A nanobody against the recombinase XerC

The surface this nanobody covers is a patch of helices and adjoining loops on XerC, a site-specific DNA recombinase, here from Betaproteobacteria. Leucines and isoleucines lie among charged side chains there. All structures and binding outcomes below come from computer predictions, not from experiments.

The target sequence: MENHMLRYLTPEERKRLFKAAGQSNDIYARRDSAIIRGLYFSAERVGEFALMTVGDAEAALADKYHFIPKENRKGGKRDHSVYVTLGLSKALRDLLEIRILITGEEKPAKTAPLLVSRQSTDRPMTVRSIELRLKKWAIAAGLTDKFSPHWLRHTRAIDIMRRSKAADPRGVVKAALGHNSIASTGVYTGVLREDVENTLDDLDRHQGNRITRAELRRRFDRRHNDD

The starting nanobody: QVQLVESGGGLVQAGGSLRLSCTASGRPVHEQFVAWFRQAPGKERDRVSAIGLAQLNLWYHDSVKGRFTISRDNAKNTVYLQMNSLKPEDTAVYYCAAYKSAWVSPRQPYYYWGQGTQVTVSS

Backbone model:
């Protein structure tokens, strides 16, 4: 019998997990809560999320897309643009705020890590540290000690499949998670892209202006090449 | 523009308590980061505690954690610093400061400072 088929959260389990860290006034618990929400709403891999800089988070809020270059992705095949819903927007704003509170740095460099190490605020949190902290919150929420951050990504995919009004919910999942089929031509079809945006907005009640994938790549390159 | 007025400082014996108030005008305190700083004679100004836009986003310097509590009353547009178990080394001029979040105005984070209130803890 294969227990790996249960690697997702029910709606009740997700609510308990979000609430477990979110009720604390400990600033690092507040950070962990925002990381949990950020990983769920973005469906990003923890390694991709952990690489986010202050500048990336600010750009994501402004552009309504978090751009992940192929160099930062598992397999490294295609760039991925994560649509910023209301839920993701709130998590990113919380993380920027928490960073200021922890570090006292009101205007950090754009290249500074969004998620800072407790021991050294000029260094990012490691993936292992994120995994360990999220597991502790999962246990506190009454979940299995087998929890890992990829469960949030899988849960988001399942919630999309369950609740999407699109004619092709699998297309929405592939686009939201950055699977190969959508990025193969470098152009996202307007119909499928609109279904992804509408589905994610319907889940999180968000609307916004559209920006091209080429412009997102150009903005990322300028941000990281200009300092 | 934001103007900040501190009050509640004074002389207190070691082990005692004081509550500092920082009353803002011009903008609601729940729309700003507010921090308490202190400066002892001959020392640099140090950040003691801060409160963010979310009501549970609170920060404390290790030297005051467990003894000091920052809070906000939106109806009075005031941020408080409750200081318990005071020690002589807490003696300083205490300043409140406010600024916008970096993500709302990343180009020019603004600090507005009060004039400070003296806290003296006698041994």

Residues are numbered sequentially along each chain, without an antibody numbering scheme. Every substitution is in the binder, and each variant is built on and compared with the best design so far.

1. In CDR3, Y99 rests against the target's I100 and E106. What does Y99E do? It is predicted to weaken binding greatly, so tyrosine stays. No reliable binding pose emerges, probably because glutamate brings a negative charge beside E106 and offers I100 little nonpolar surface.

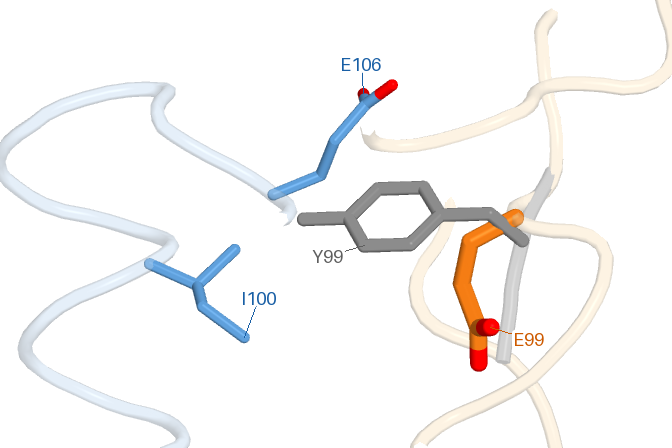
Y99E is overlaid on the earlier pose near target I100 and E106, with the old side chain gray, the new one orange and target residues blue. Only one of the repeated predictions is pictured each time, with dashes for its possible hydrogen bonds; a bond that most other predictions lack is treated as absent in the text.

2. L53, in CDR2, lies against target E97 and hydrogen-bonds to it through the backbone. How does L53T fare? It is expected to help, and is carried forward. Threonine keeps the backbone bond and adds one from its hydroxyl to E97, which plausibly suits a carboxylate better than leucine's hydrocarbon does.

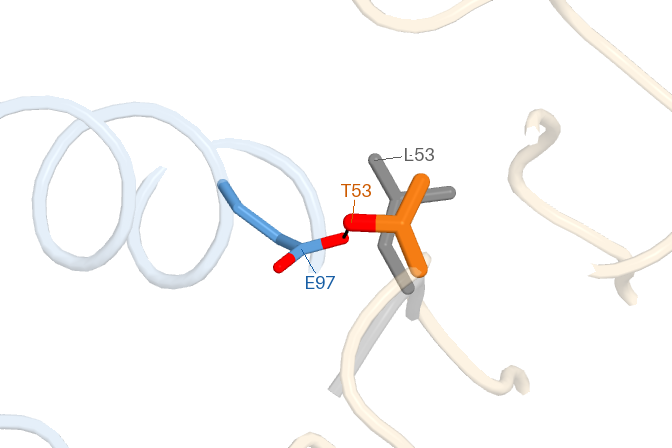
L53T is shown beside target E97.

3. Next door, G52 only grazes the target's E97 and L101. What follows from G52Y? Predicted binding falls sharply, and glycine remains. The model cannot place this variant with confidence, which suggests there is no room for a ring here.

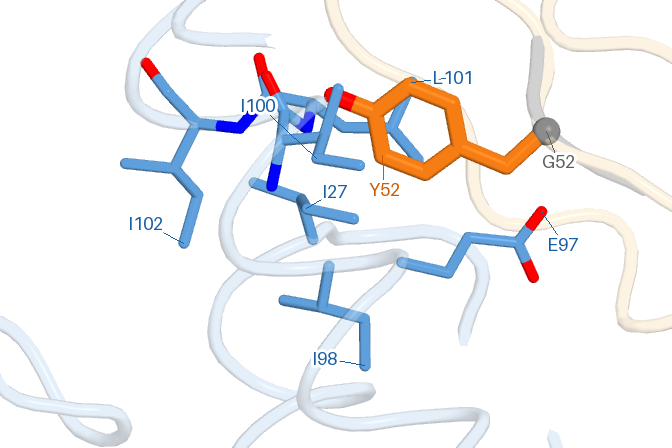
G52Y is laid onto the earlier pose near target E97, I98 and L101.

4. N57, also in CDR2, hydrogen-bonds to target R30 and E97 and leans on the latter. What about N57I? It is expected to hurt badly and is dropped. No convincing pose is found. An amide can accept a hydrogen bond from arginine while donating one to glutamate, and isoleucine's side chain does neither, which may explain the loss.

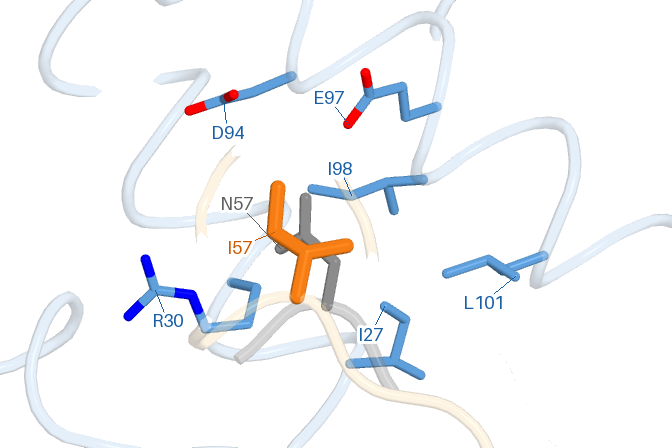
N57I is shown with target R30, E97 and L101.

5. F33 in CDR1 contacts target E97, I100 and L101; I51 brushes L101; and W103 in CDR3 covers target L61, R93 and L96. What happens with F33H, I51L and W103E together? Predicted binding is about unchanged, and the variant is not adopted. H33 hydrogen-bonds to E97 and still meets I100 but leaves L101, L51 remains marginal, and E103 makes no lasting contact. Gains and losses may cancel, or the tryptophan may have contributed little.

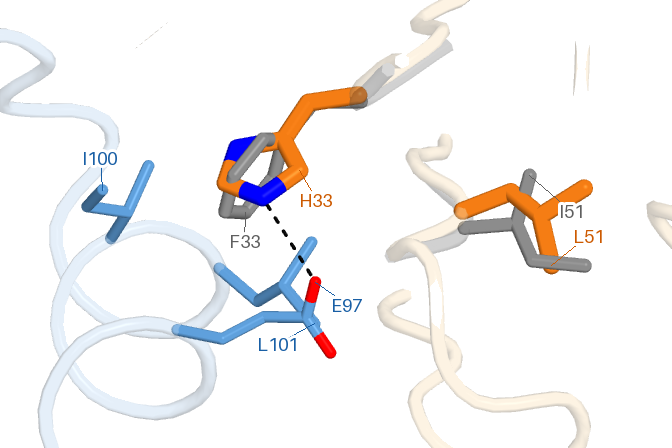
F33H and I51L are shown near target E97, I100 and L101.

6. With F33 on target E97, I100 and L101, T53 bonded to E97, and Y99 against target E106, what comes of F33Y, T53A and Y99P? The trio is predicted to weaken binding severely and is discarded. It yields no dependable pose. Alanine lacks the hydroxyl, proline constrains the backbone and tyrosine adds a polar tip near nonpolar residues, but the blame cannot be apportioned.

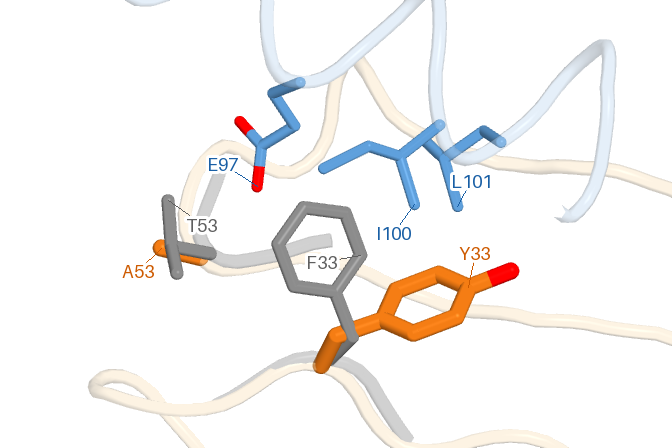
F33Y and T53A are overlaid on the earlier pose near target E97, I100 and L101.

7. L58 in CDR2 sits against the target's loop residue N25. Which way does L58T go? It is expected to hurt, so leucine is retained. Threonine only skims target N25, I27 and L101, perhaps being too short and polar to fit as leucine does.

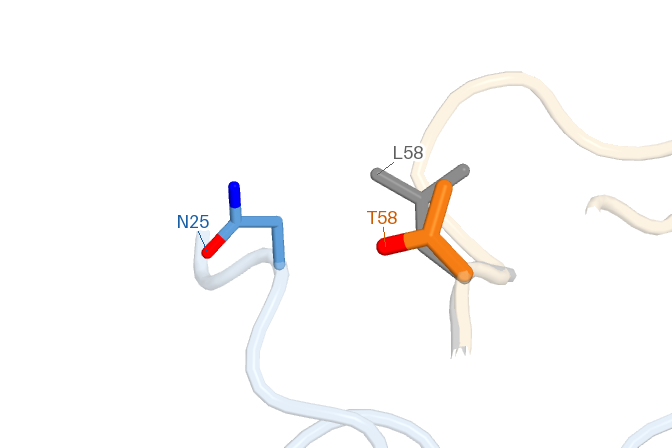
L58T is shown beside target N25.

8. T53 holds target E97 through both backbone and side chain. What does T53S change? It is predicted to weaken binding greatly, and threonine stays. Yet serine keeps both hydrogen bonds. Elsewhere, the binder's W59 gains a bond to the backbone of target L101, its Y99 slips off target E106, and its R107 presses against the like-charged target K110. The hydroxyl alone seems insufficient: threonine's methyl branch may help set the loop's position.

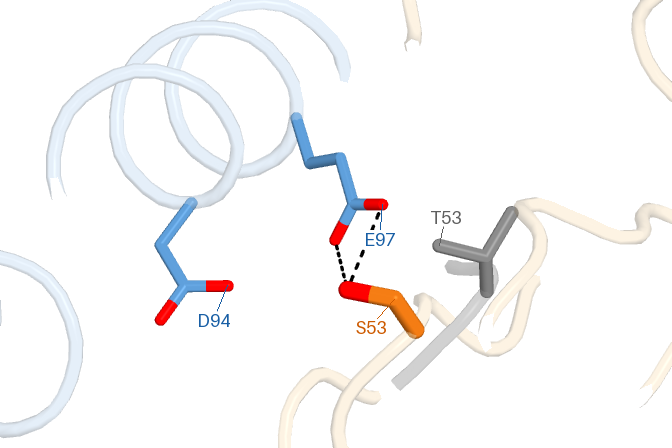
T53S is shown with target D94 and E97.

9. Back at N57, which links target R30 and E97, what is the effect of N57G? It is expected to hurt severely and is set aside. As with isoleucine, no trustworthy pose forms. A bulky replacement and a minimal one fare alike, pointing to the amide's hydrogen bonds as the missing ingredient.

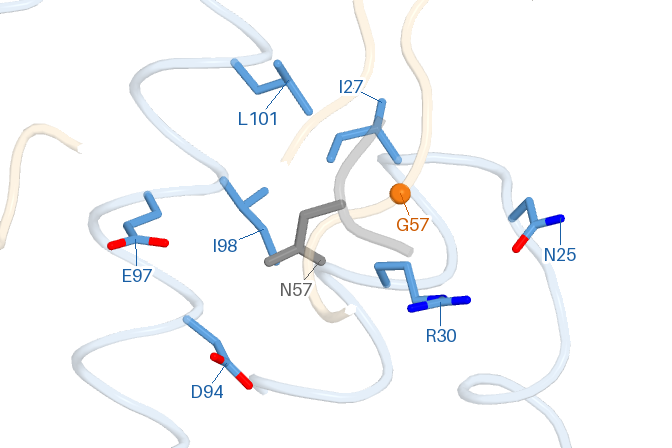
N57G is shown near target R30, E97 and L101.

10. L56 in CDR2 lies on target R30, L58 on target N25, and R107 in CDR3 just reaches target K107. How do L56H, L58E and R107Y fare together? They are predicted to weaken binding, and none is kept. H56 hydrogen-bonds to N25 and contacts both N25 and R30, while the backbone of the binder's Q55 gains a bond to R30. However, E58 of the binder only grazes target I27 and L101, and Y107 finds no stable partner. Losing L58 may outweigh the new bonds, though this variant cannot show that.

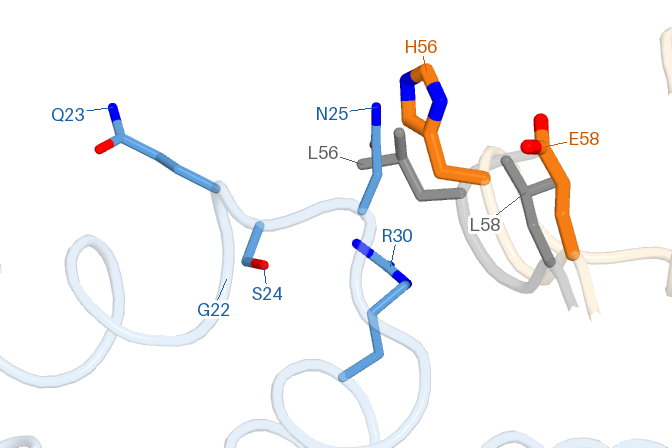
L56H and L58E are shown near target Q23, N25 and R30.

11. In CDR3, W103 covers target L61, R93 and L96, P109 rests on target K107, and Y111 lies against target E106 and hydrogen-bonds to it. What do W103F, P109N and Y111R bring? The combination is predicted to strengthen binding and becomes the best design so far. F103 hardly meets R93 and N109 hardly meets K107, but R111 forms a salt bridge with E106. That charge pair is a plausible source of the gain, although it is not tested alone.

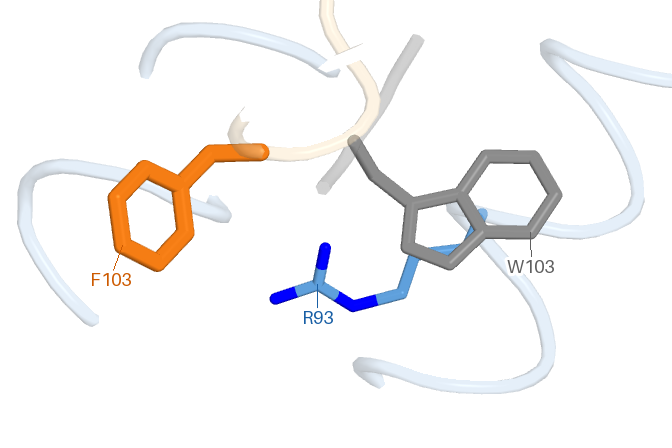
W103F is shown near target R93, with the old binder laid onto the new pose.

12. L58 now makes only glancing contact with target N25 and I27. Does L58N matter? It is expected to hurt, and leucine stays. Asparagine brushes the same residues plus L101, so the contacts explain little. As with threonine, a polar side chain may be a poor match for this partly nonpolar spot.

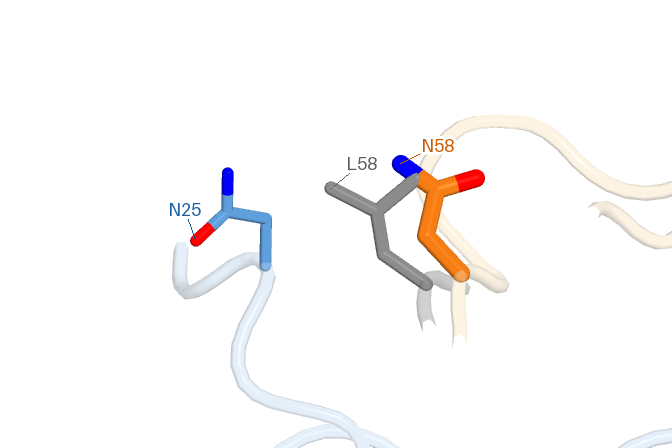
L58N is shown beside target N25.

13. F33 contacts target E97 and I100, N57 bonds to R30 and E97 while touching L101, and L58 skims N25 and I27. What of F33Q, N57Y and L58F? Predicted binding drops steeply, and all three are left behind. The pose becomes uncertain. Removing N57 could suffice, judging by the earlier variants there, but the other substitutions may contribute.

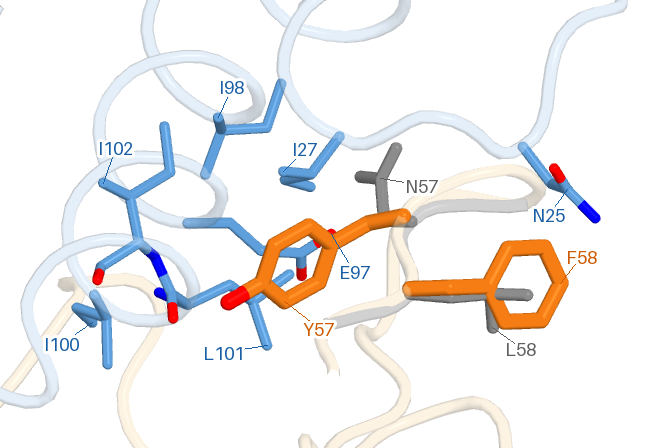
N57Y and L58F are overlaid on the earlier pose near target N25, E97 and L101.

14. A50, at the start of CDR2, has only slight contact with target L101. What does A50N do? It is expected to hurt badly, so alanine remains. No credible pose results, possibly because a larger, polar group is crowded against the leucine.

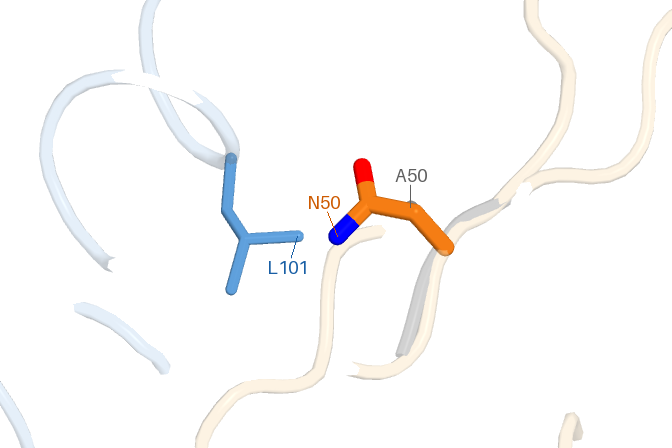
A50N is laid onto the earlier pose beside target L101.

15. F33 lies against target E97 and I100. How does F33L compare? It is predicted to strengthen binding and is kept. Leucine nestles against I100 and L101 and no longer leans on E97, so it probably gains by pairing hydrocarbon with hydrocarbon.

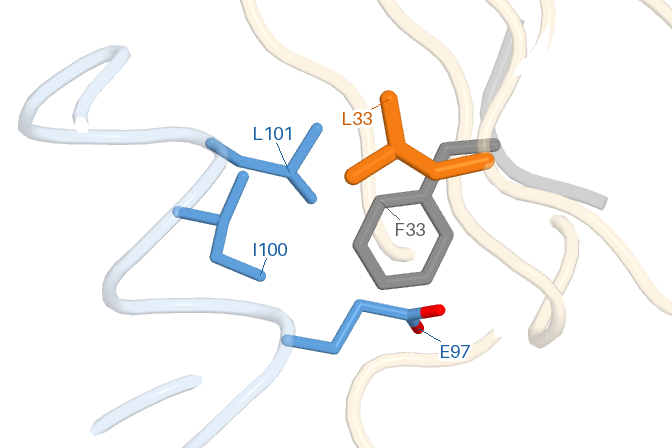
F33L is shown with target E97, I100 and L101.

16. Y99 contacts target I100 and E106 and now hydrogen-bonds to the E106 backbone. What is the outcome of Y99L? It is expected to help and is adopted. Leucine touches both residues without that bond, and the binder's N109 now bonds to the E106 backbone instead. The binder's P106 also meets target E58, while R111 lies less closely on E106. A smaller nonpolar side chain may let CDR3 settle better, without the charge that glutamate brought.

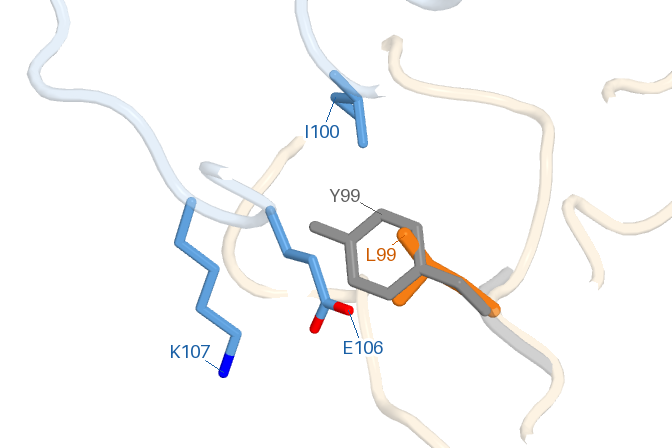
Y99L is shown with target I100, E106 and K107.

The best design overall carries F33L, L53T, Y99L, W103F, P109N and Y111R. It has a confidently modelled interface and is predicted to bind far more strongly than the starting nanobody.

Its sequence: QVQLVESGGGLVQAGGSLRLSCTASGRPVHEQLVAWFRQAPGKERDRVSAIGTAQLNLWYHDSVKGRFTISRDNAKNTVYLQMNSLKPEDTAVYYCAALKSAFVSPRQNYRYWGQGTQVTVSS

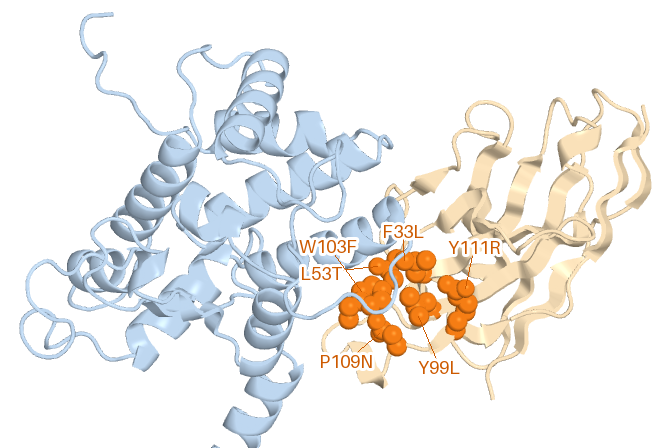
The final complex shows the target in pale blue and the binder in pale orange, with side chains that differ from the start as orange spheres.

What, then, does this target want? The predictions favor precise polar partners for its E97 and R30: threonine at binder position 53, bonding to E97, and asparagine at 57, bridging both. They favor nonpolar cover for target I100 and L101, supplied by leucines at binder positions 33 and 99 and supported by W59, with framework R47 bonding to the L101 backbone. Binder leucines 56 and 58 lie by target N25. At target E106, the favored arrangement is a salt bridge from R111 and a backbone bond from N109, though these substitutions are tested only as part of a group.

The predictions argue against enlarging binder A50 or G52, replacing N57, trimming T53 to serine, making position 58 polar, or putting an acid at 99. Extra hydrogen bonds are no guarantee of stronger predicted binding here, as the fit of the side chain appears to matter too.